The target was archaeal elongation factor 1-beta, a nucleotide exchange factor in protein synthesis. The site lay mostly along its beta strands and neighboring loops, with a mix of hydrophobic and charged side chains.

Target sequence: MGTALLKIKVMPESPETNLEELQEKAKEILEKNSAKGIKFDIEPIAFGLKSLIIGFGVDESQELEPIENALKSMENISSSEVIDMRRAIE

Starting minibinder, 73 residues: HNNGEHLTESEAIELIIRIIRELGREVTRILEEAMRRRRRLSPRRLRNIIKEILLLIRIAIRAIIRAIRAAAQ

Computed backbone of the complex, before any changes:
């Protein structure tokens, strides 16, 4: 039984975007899709703009497209992109 | 006693220079990272790189406009 470990980078639309709201929405989406080990990091970019780095694990058999589409559809973001995907070999 | 800040004009120019330098550093970082992975840039990845650069440019322009307006007071 294998686990996929993902990191997704979410770029807010502006430096004023409420990152706490984005984290709360992202957590809701991930929990609804049975993600485990959900972690958030904030990466300063420039001009007060910060990116949100979302780390989580899902069963390898699970379709990732619903998660990717839901995160991409969050309000007040410019983009969402998978930046890392690894298999955890158990 | 508040003379519209010609001293602020000089400060605004210095701030604009810093904004341009910071924009240049971050755009360069993004492009250099993309070049390290140039073996297969998908259209989606390329689009996201462009979006990120355009977002930074828009934010930098807003900061420059604010600096100019602050100098015009």
């Amino acid at each position: 039984m294998g686990t996929a470990l993902l990191k997704i980078k979410v770029m807010p639309e502006s430096p004023e975007t409420n990152l706490e709201e984005l984290q709360e929405k992202a957590k809701e989406i991930l929990e609804k899709n049975s993600a485990k080990g959900i972690k958030f990091d904030i990466e300063p970019i420039a001009f007060g703009l910060k990116s949100l780095i979302i780390g989580f694990g899902v069963d390898e058999s699970q379709e990732l497209e619903p998660i990717e589409n839901a995160l991409k559809s969050m309000e007040n973001i410019s983009s969402s992109e998978v930046i890392d995907m690894r298999r955890a070999i158990e | 006693h508040n003379n519209g800040e010609h001293l602020t004009e000089s400060e605004a120019i210095e701030l604009i220079i810093r904004i341009i330098r910071e924009l240049g550093r971050e755009v360069t970082r993004i492009l250099e990272e993309a070049m390290r992975r140039r073996r297969r840039l998908s259209p989606r990845r390329l689009r996201n790189i462009i979006k990120e650069i355009l977002l930074l440019i828009r934010i930098a322009i807003r900061a420059i406009i604010r600096a100019i307006r602050a100098a015009a007071q």

All structures and binding changes here were computed, and none was confirmed by experiment.

The binder began with two helices against the target. Helix 1 set I19, E22, L23 and E26 along target I45, A46 and F47, while helix 2 ran from target E81 past K9 and M11 to L49, P15 and F47. Each round mutated the best design so far, which I'll call the working design.

Round 1 tried E22W and N48Y, and if I had to sum up the prediction, it'd be "far worse." Binder E22 had rested against target A46 and F47 and hydrogen-bonded to the F47 backbone, while N48 on helix 2 met target E81. The variant could not be placed reliably. Tryptophan cannot accept a hydrogen bond as glutamate does, but either mutation could have been responsible.

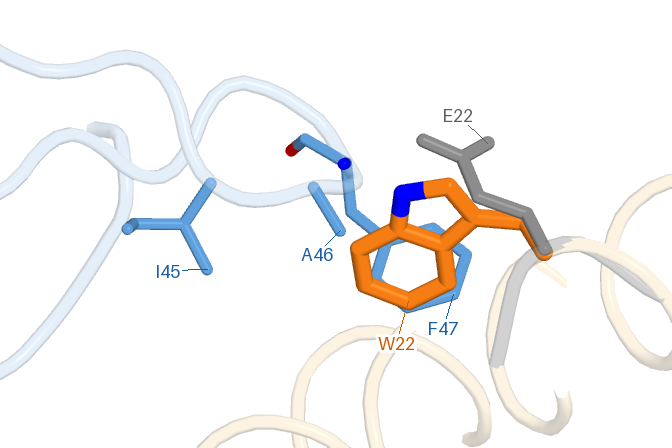
E22W overlaid on the earlier pose near target I45, A46 and F47, with the old side chain gray, the new one orange and target residues blue. Throughout, dashed lines are the polar contacts of just the one model drawn; the description keeps to bonds found in a majority of the models.

In round 2, the predicted effect of I19S with A60Y was strongly unfavorable. Binder I19 and A60 had touched target F47 from different helices, and no trustworthy pose remained afterward. Plausibly serine removed hydrophobic surface around the ring while tyrosine crowded it.

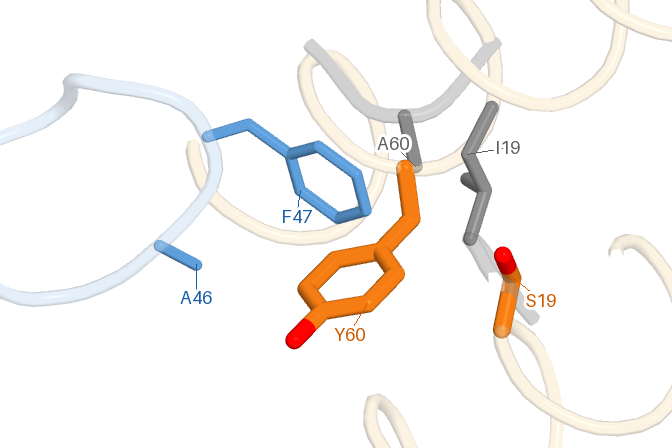
A60Y and I19S beside target A46 and F47.

As far as modelled binding went, round 3's I19L and N48S were detrimental. Binder L19 still lay against target F47, and S48 against target E81. With the same partners as before, the contacts did not explain the decline.

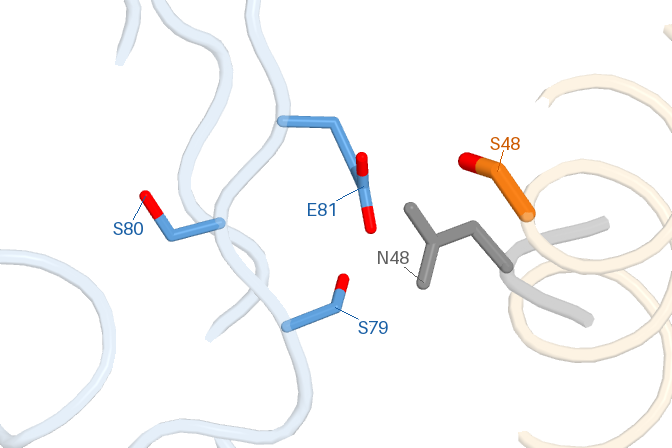
N48S with target S79, S80 and E81.

Round 4 brought G4L and E52D, and the predicted affinity came out ahead. Binder position 4, in a loop, had no lasting target contact either way. On helix 2, E52 had formed a salt bridge with target K9 and leaned on M11, whereas the shorter D52 hydrogen-bonded to target S79. Binder R37 also gained a salt bridge to target E81, and binder N48 traded its E81 contact for a hydrogen bond to the target's S80 backbone. I suspect the aspartate let the helix settle against that strand, though it was not tested alone. Both mutations were kept.

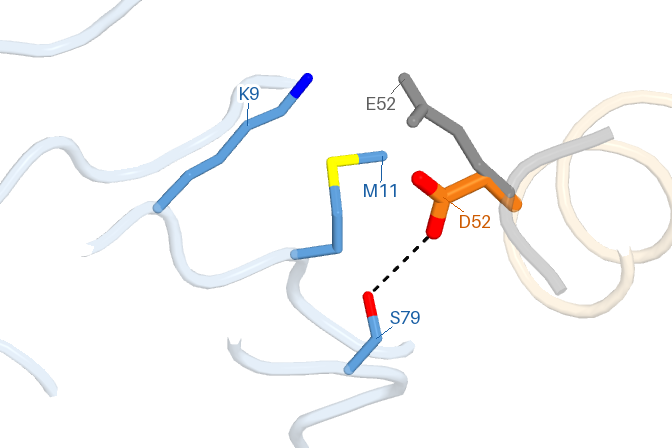
E52D with target K9, M11 and S79.

By the model's reckoning, A63N in round 5 made a stronger binder than the working design. The helix 2 alanine had made no consistent contact, and asparagine only grazed target F47. Further along, binder D52 picked up a salt bridge to target K9 and L55 reached target M11, so the benefit may have been indirect. A63N was carried forward.

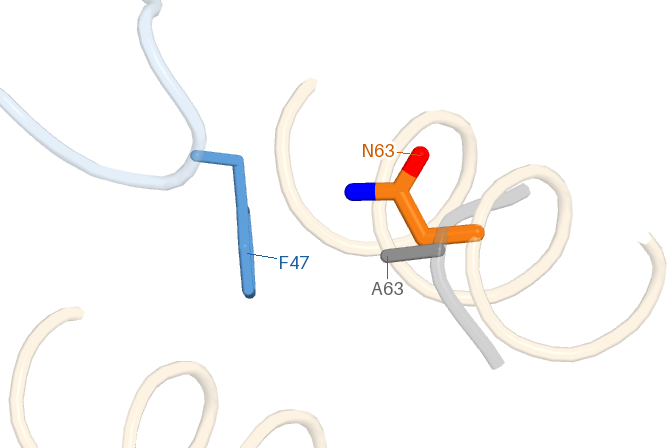
A63N near target F47.

Round 6 paired E26R with N48L, and in a word the prediction was neutral. Binder R26 covered target I45 and A46 as glutamate had, suggesting that this contact did not need a negative charge. Binder L48 settled on target E81, where asparagine had only skimmed the strand, while L56 lost target F47. Neither mutation was kept.

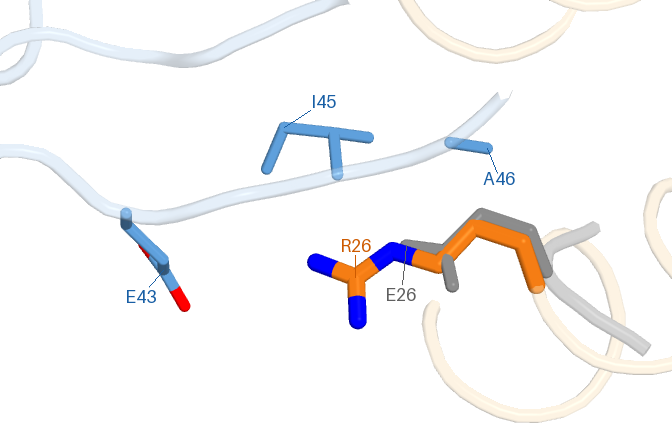
E26R with target E43, I45 and A46.

For I19E and D52T in round 7, the computed effect on binding was very unfavorable. Binder E19 hardly reached target F47, and T52 gave up the links to target K9 and S79 for faint contact with M11 and I45. Binder E22 also lost its backbone hydrogen bond. Putting a charge beside the aromatic ring and removing one beside the lysine could each have hurt.

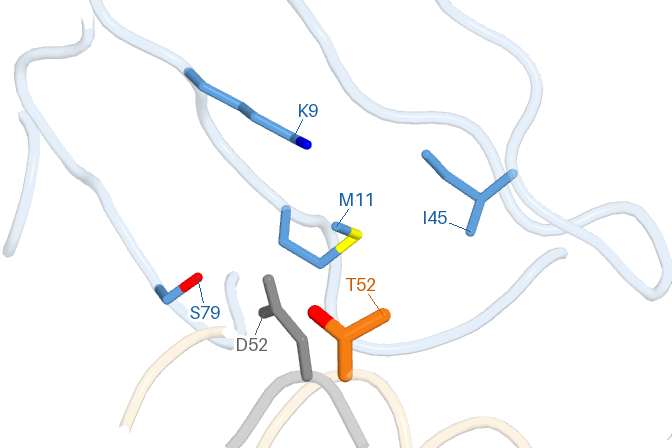
D52T among target K9, M11, I45 and S79.

Round 8's E22H and D52L were highly detrimental to predicted binding. Binder H22 stayed on target F47 but lost A46 and the backbone hydrogen bond. Binder L52 touched target M11, but leucine could not replace the polar bonds to K9 and S79. Both carboxylates seemed to do jobs that packing did not replace, though their shares of the loss were unresolved.

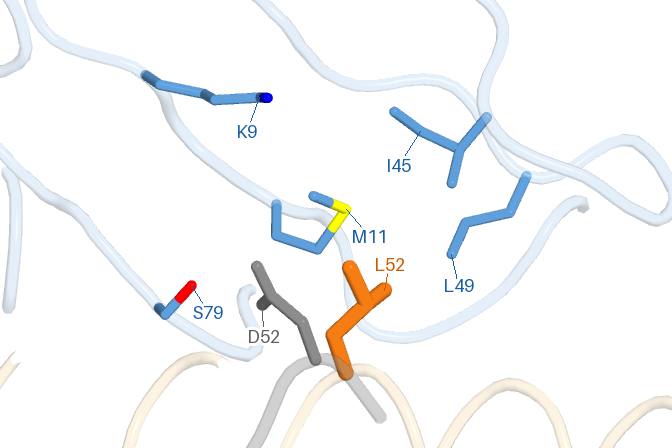
D52L with target K9, M11, I45, L49 and S79.

In round 9, R44E came out about even with the working design in predicted affinity. The helix 2 arginine had brushed target E68, and glutamate formed a salt bridge with target K72. Exposed ion pairs often gain little over contact with water, which may be why it did not help. It was not adopted.

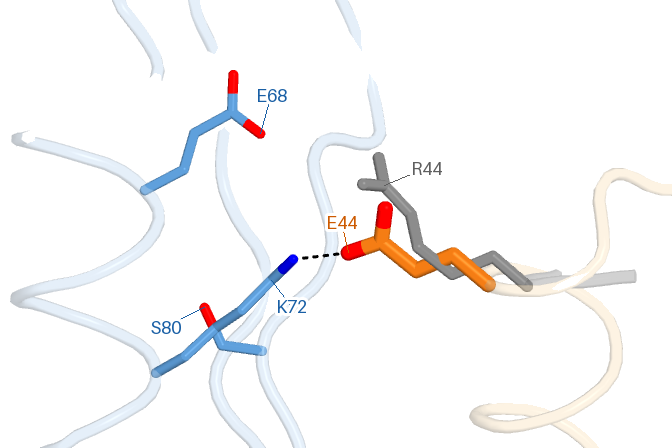
R44E near target E68, K72 and S80.

Round 10 tried R44N, which the model rated about as good a binder as the working design. Asparagine lost the faint touch on target E68 and found no regular partner. With positive, negative and neutral side chains faring alike, binder position 44 appeared to matter little, and arginine stayed.

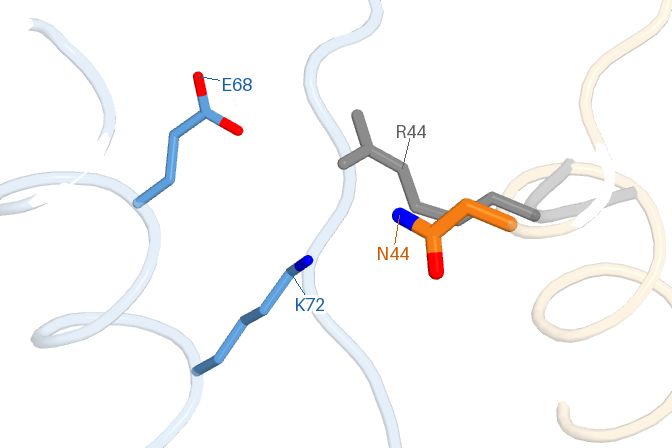
R44N near target E68 and K72.

My one-word summary of the prediction for round 11, L23I with R62E, would be "worse." Binder I23 still met target F47, although L56 slid from F47 to target I45. On helix 2, E62 lost the arginine's salt bridge to target E16. That charge reversal was a natural suspect, but a beta-branched residue at 23 might also have disturbed the packing.

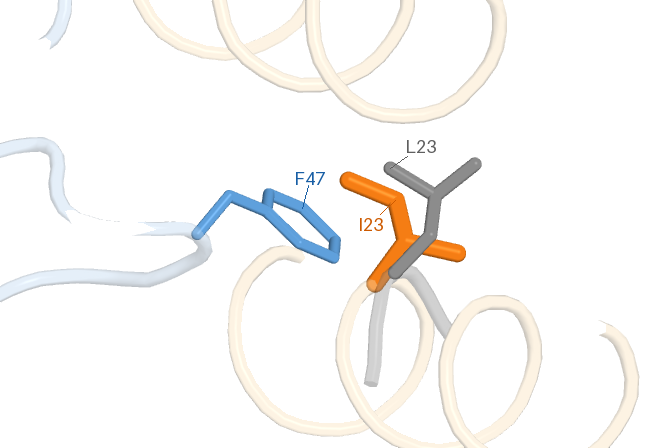
L23I beside target F47.

Round 12 combined L56T and R66Y, with a sharply unfavorable predicted effect. Both sat on helix 2. Binder T56 still touched target F47, Y66 lost the arginine's glancing contact with target E16, and L55 came off target M11. Threonine offers less hydrophobic surface than leucine, but these modest changes did not fully explain so large a drop.

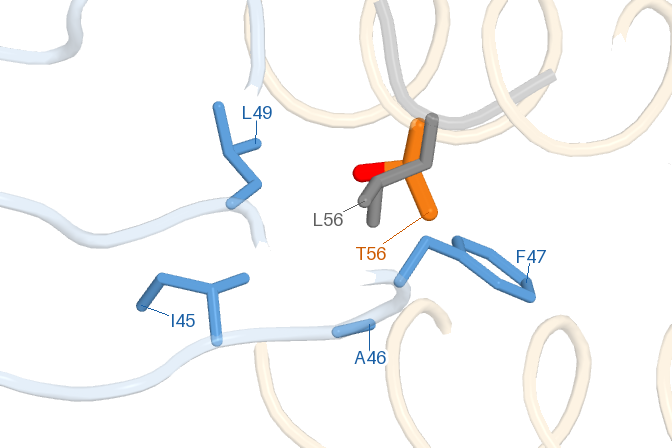
L56T with target I45, A46, F47 and L49.

Where predicted binding was concerned, I19H and L56Y in round 13 were severely detrimental. Binder Y56 spread from target F47 onto I45 and L49, yet H19 kept only a light touch on F47 and binder E26 lost target I45. The tyrosine's wider reach may have displaced helix 1, or histidine may have been a poor substitute for isoleucine.

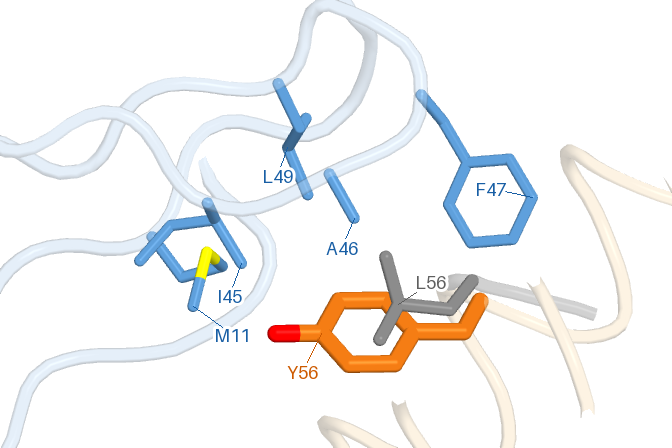
L56Y among target M11, I45, A46, F47 and L49.

Set against the working design, round 14's I61L came out roughly level in computed affinity. Neither side chain at this helix 2 position held a target contact, so a conservative swap presumably changed little. The isoleucine was retained.

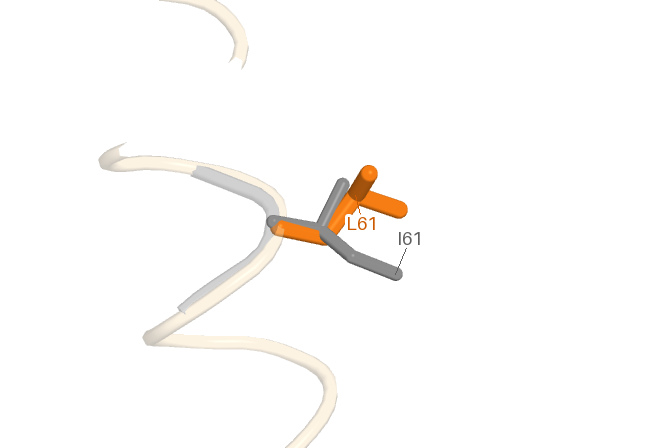
I61L, with no target residue close enough to draw.

The model judged I59D, in round 15 of the remaining discussion, separately from E26D.

Round 15 itself tested E26D alone, predicted to be a weaker binder. The shorter side chain kept target A46 but lost I45. Binder E22 also left target A46 and L56 moved from target F47 to A46, while R29 gained a hydrogen bond to the target's I45 backbone. Holding the charge closer to helix 1 may have unsettled this hydrophobic stretch.

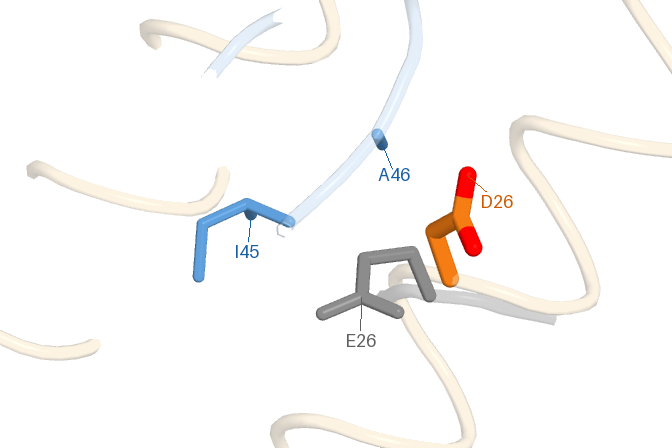
E26D beside target I45 and A46.

Round 16 was I59D, and I'd sum up its prediction as "much worse." Binder I59 had nestled among target P15, F47 and L49, and with aspartate there was no dependable pose. The likely cause was the cost of burying a charge in a hydrophobic patch.

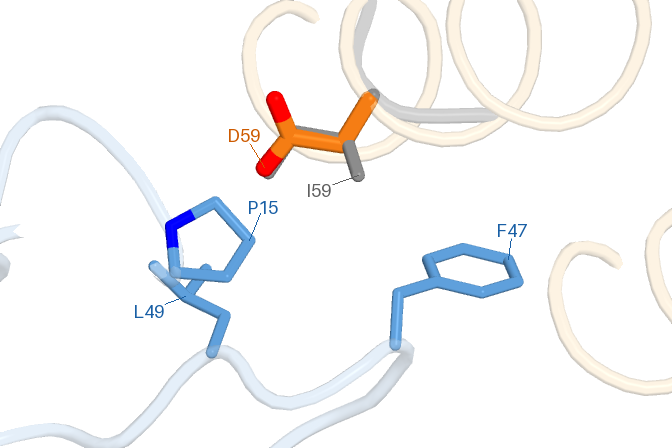
I59D overlaid on the earlier pose, with target P15, F47 and L49.

The predicted effect of L23M and R58Y in round 17 was unfavorable. Binder M23 remained against target F47, but L56 lost that ring, and Y58 on helix 2 dropped the arginine's slight contact with target E13. As in round 11, a change at 23 coincided with L56 leaving F47, hinting that side-chain shape mattered there.

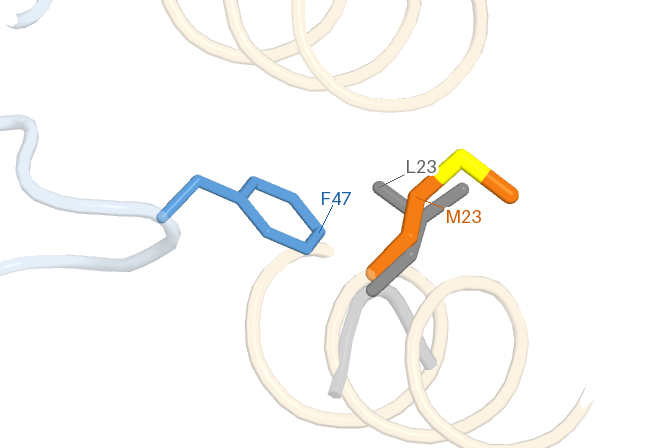
L23M beside target F47.

In round 18, I59V came out behind the working design in predicted affinity. Valine kept target P15 and F47 but fell short of L49. Binder E22 lost its backbone hydrogen bond and L55 lost target M11, although R62 gained target P15. Being hydrophobic was apparently not enough without isoleucine's extra carbon.

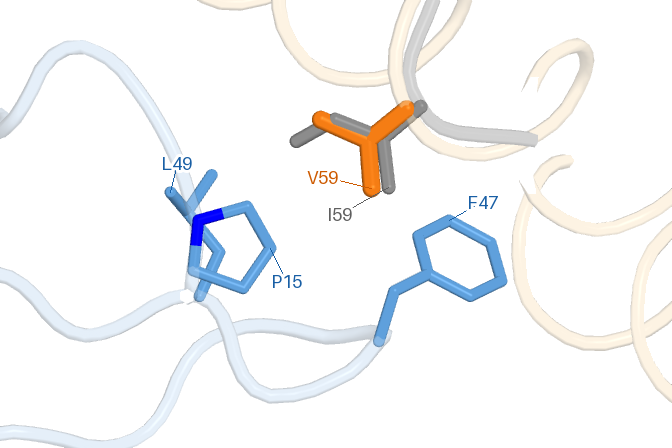
I59V with target P15, F47 and L49.

Round 19 introduced E26A and R39F, giving a stronger binder by the model's reckoning. In the binder's connecting loop, R39 had had no stable partner, whereas F39 lay across target V82, I83 and D84. Binder A26 only brushed target I45 and A46. Binder R37 gained target I83, and E33 replaced D52 as the salt-bridge partner of target K9, though it sat near the like-charged target E43. Binder L55 and L56 lost target M11 and F47, respectively. The new aromatic contact plausibly outweighed the losses, but neither mutation was tested alone. Both were kept.

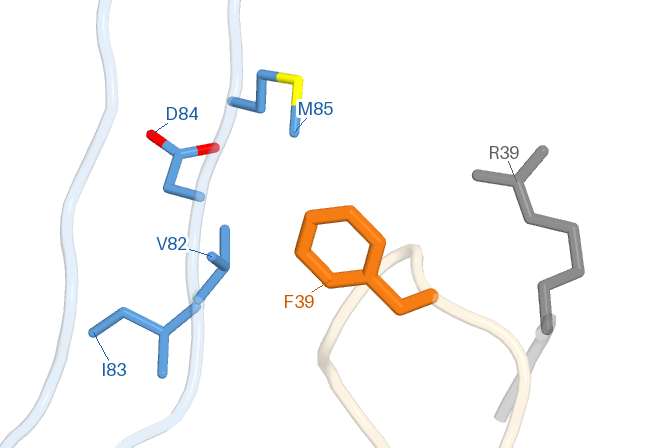
R39F with target V82, I83, D84 and M85, the old binder overlaid on the new pose.

That was the best design overall, carrying G4L, E26A, R39F, E52D and A63N. It was predicted to bind far better than the start, with a confidently modelled interface.

Final sequence: HNNLEHLTESEAIELIIRIIRELGRAVTRILEEAMRRRFRLSPRRLRNIIKDILLLIRIAIRNIIRAIRAAAQ

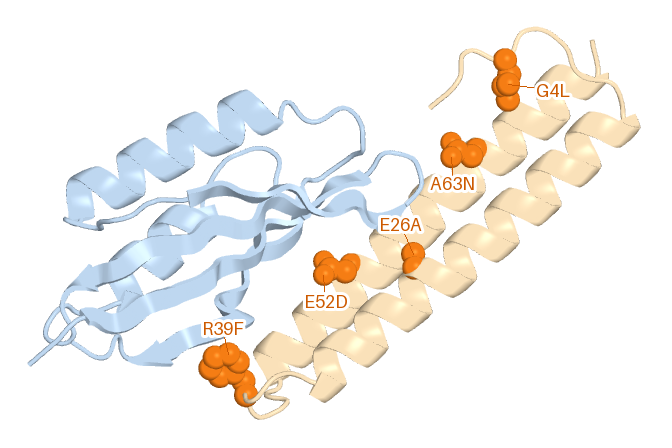
The final complex, with the target pale blue, the binder pale orange and side chains that differ from the start as orange spheres.

The predictions favored, above all, a close hydrophobic fit around target F47 and its neighbors, supplied by binder I19, L23, L56, I59 and a small A60. The cleanest evidence was at 59, where isoleucine beat both valine and aspartate. Around that core, they favored binder E22 accepting a hydrogen bond from the target's F47 backbone, N48 and a short acidic D52 along target S79 to E81, and R62 opposite target E16. Binder N63 helped, as did an aromatic F39 over target V82 to D84 when paired with A26. Many of these preferences came from paired mutations and remain tentative.

Binder positions 44 and 61 tolerated the changes tried. What the predictions argued against was polar, charged or oversized residues around target F47, aspartate at binder 26, and giving up the carboxylates at binder 22 and 52.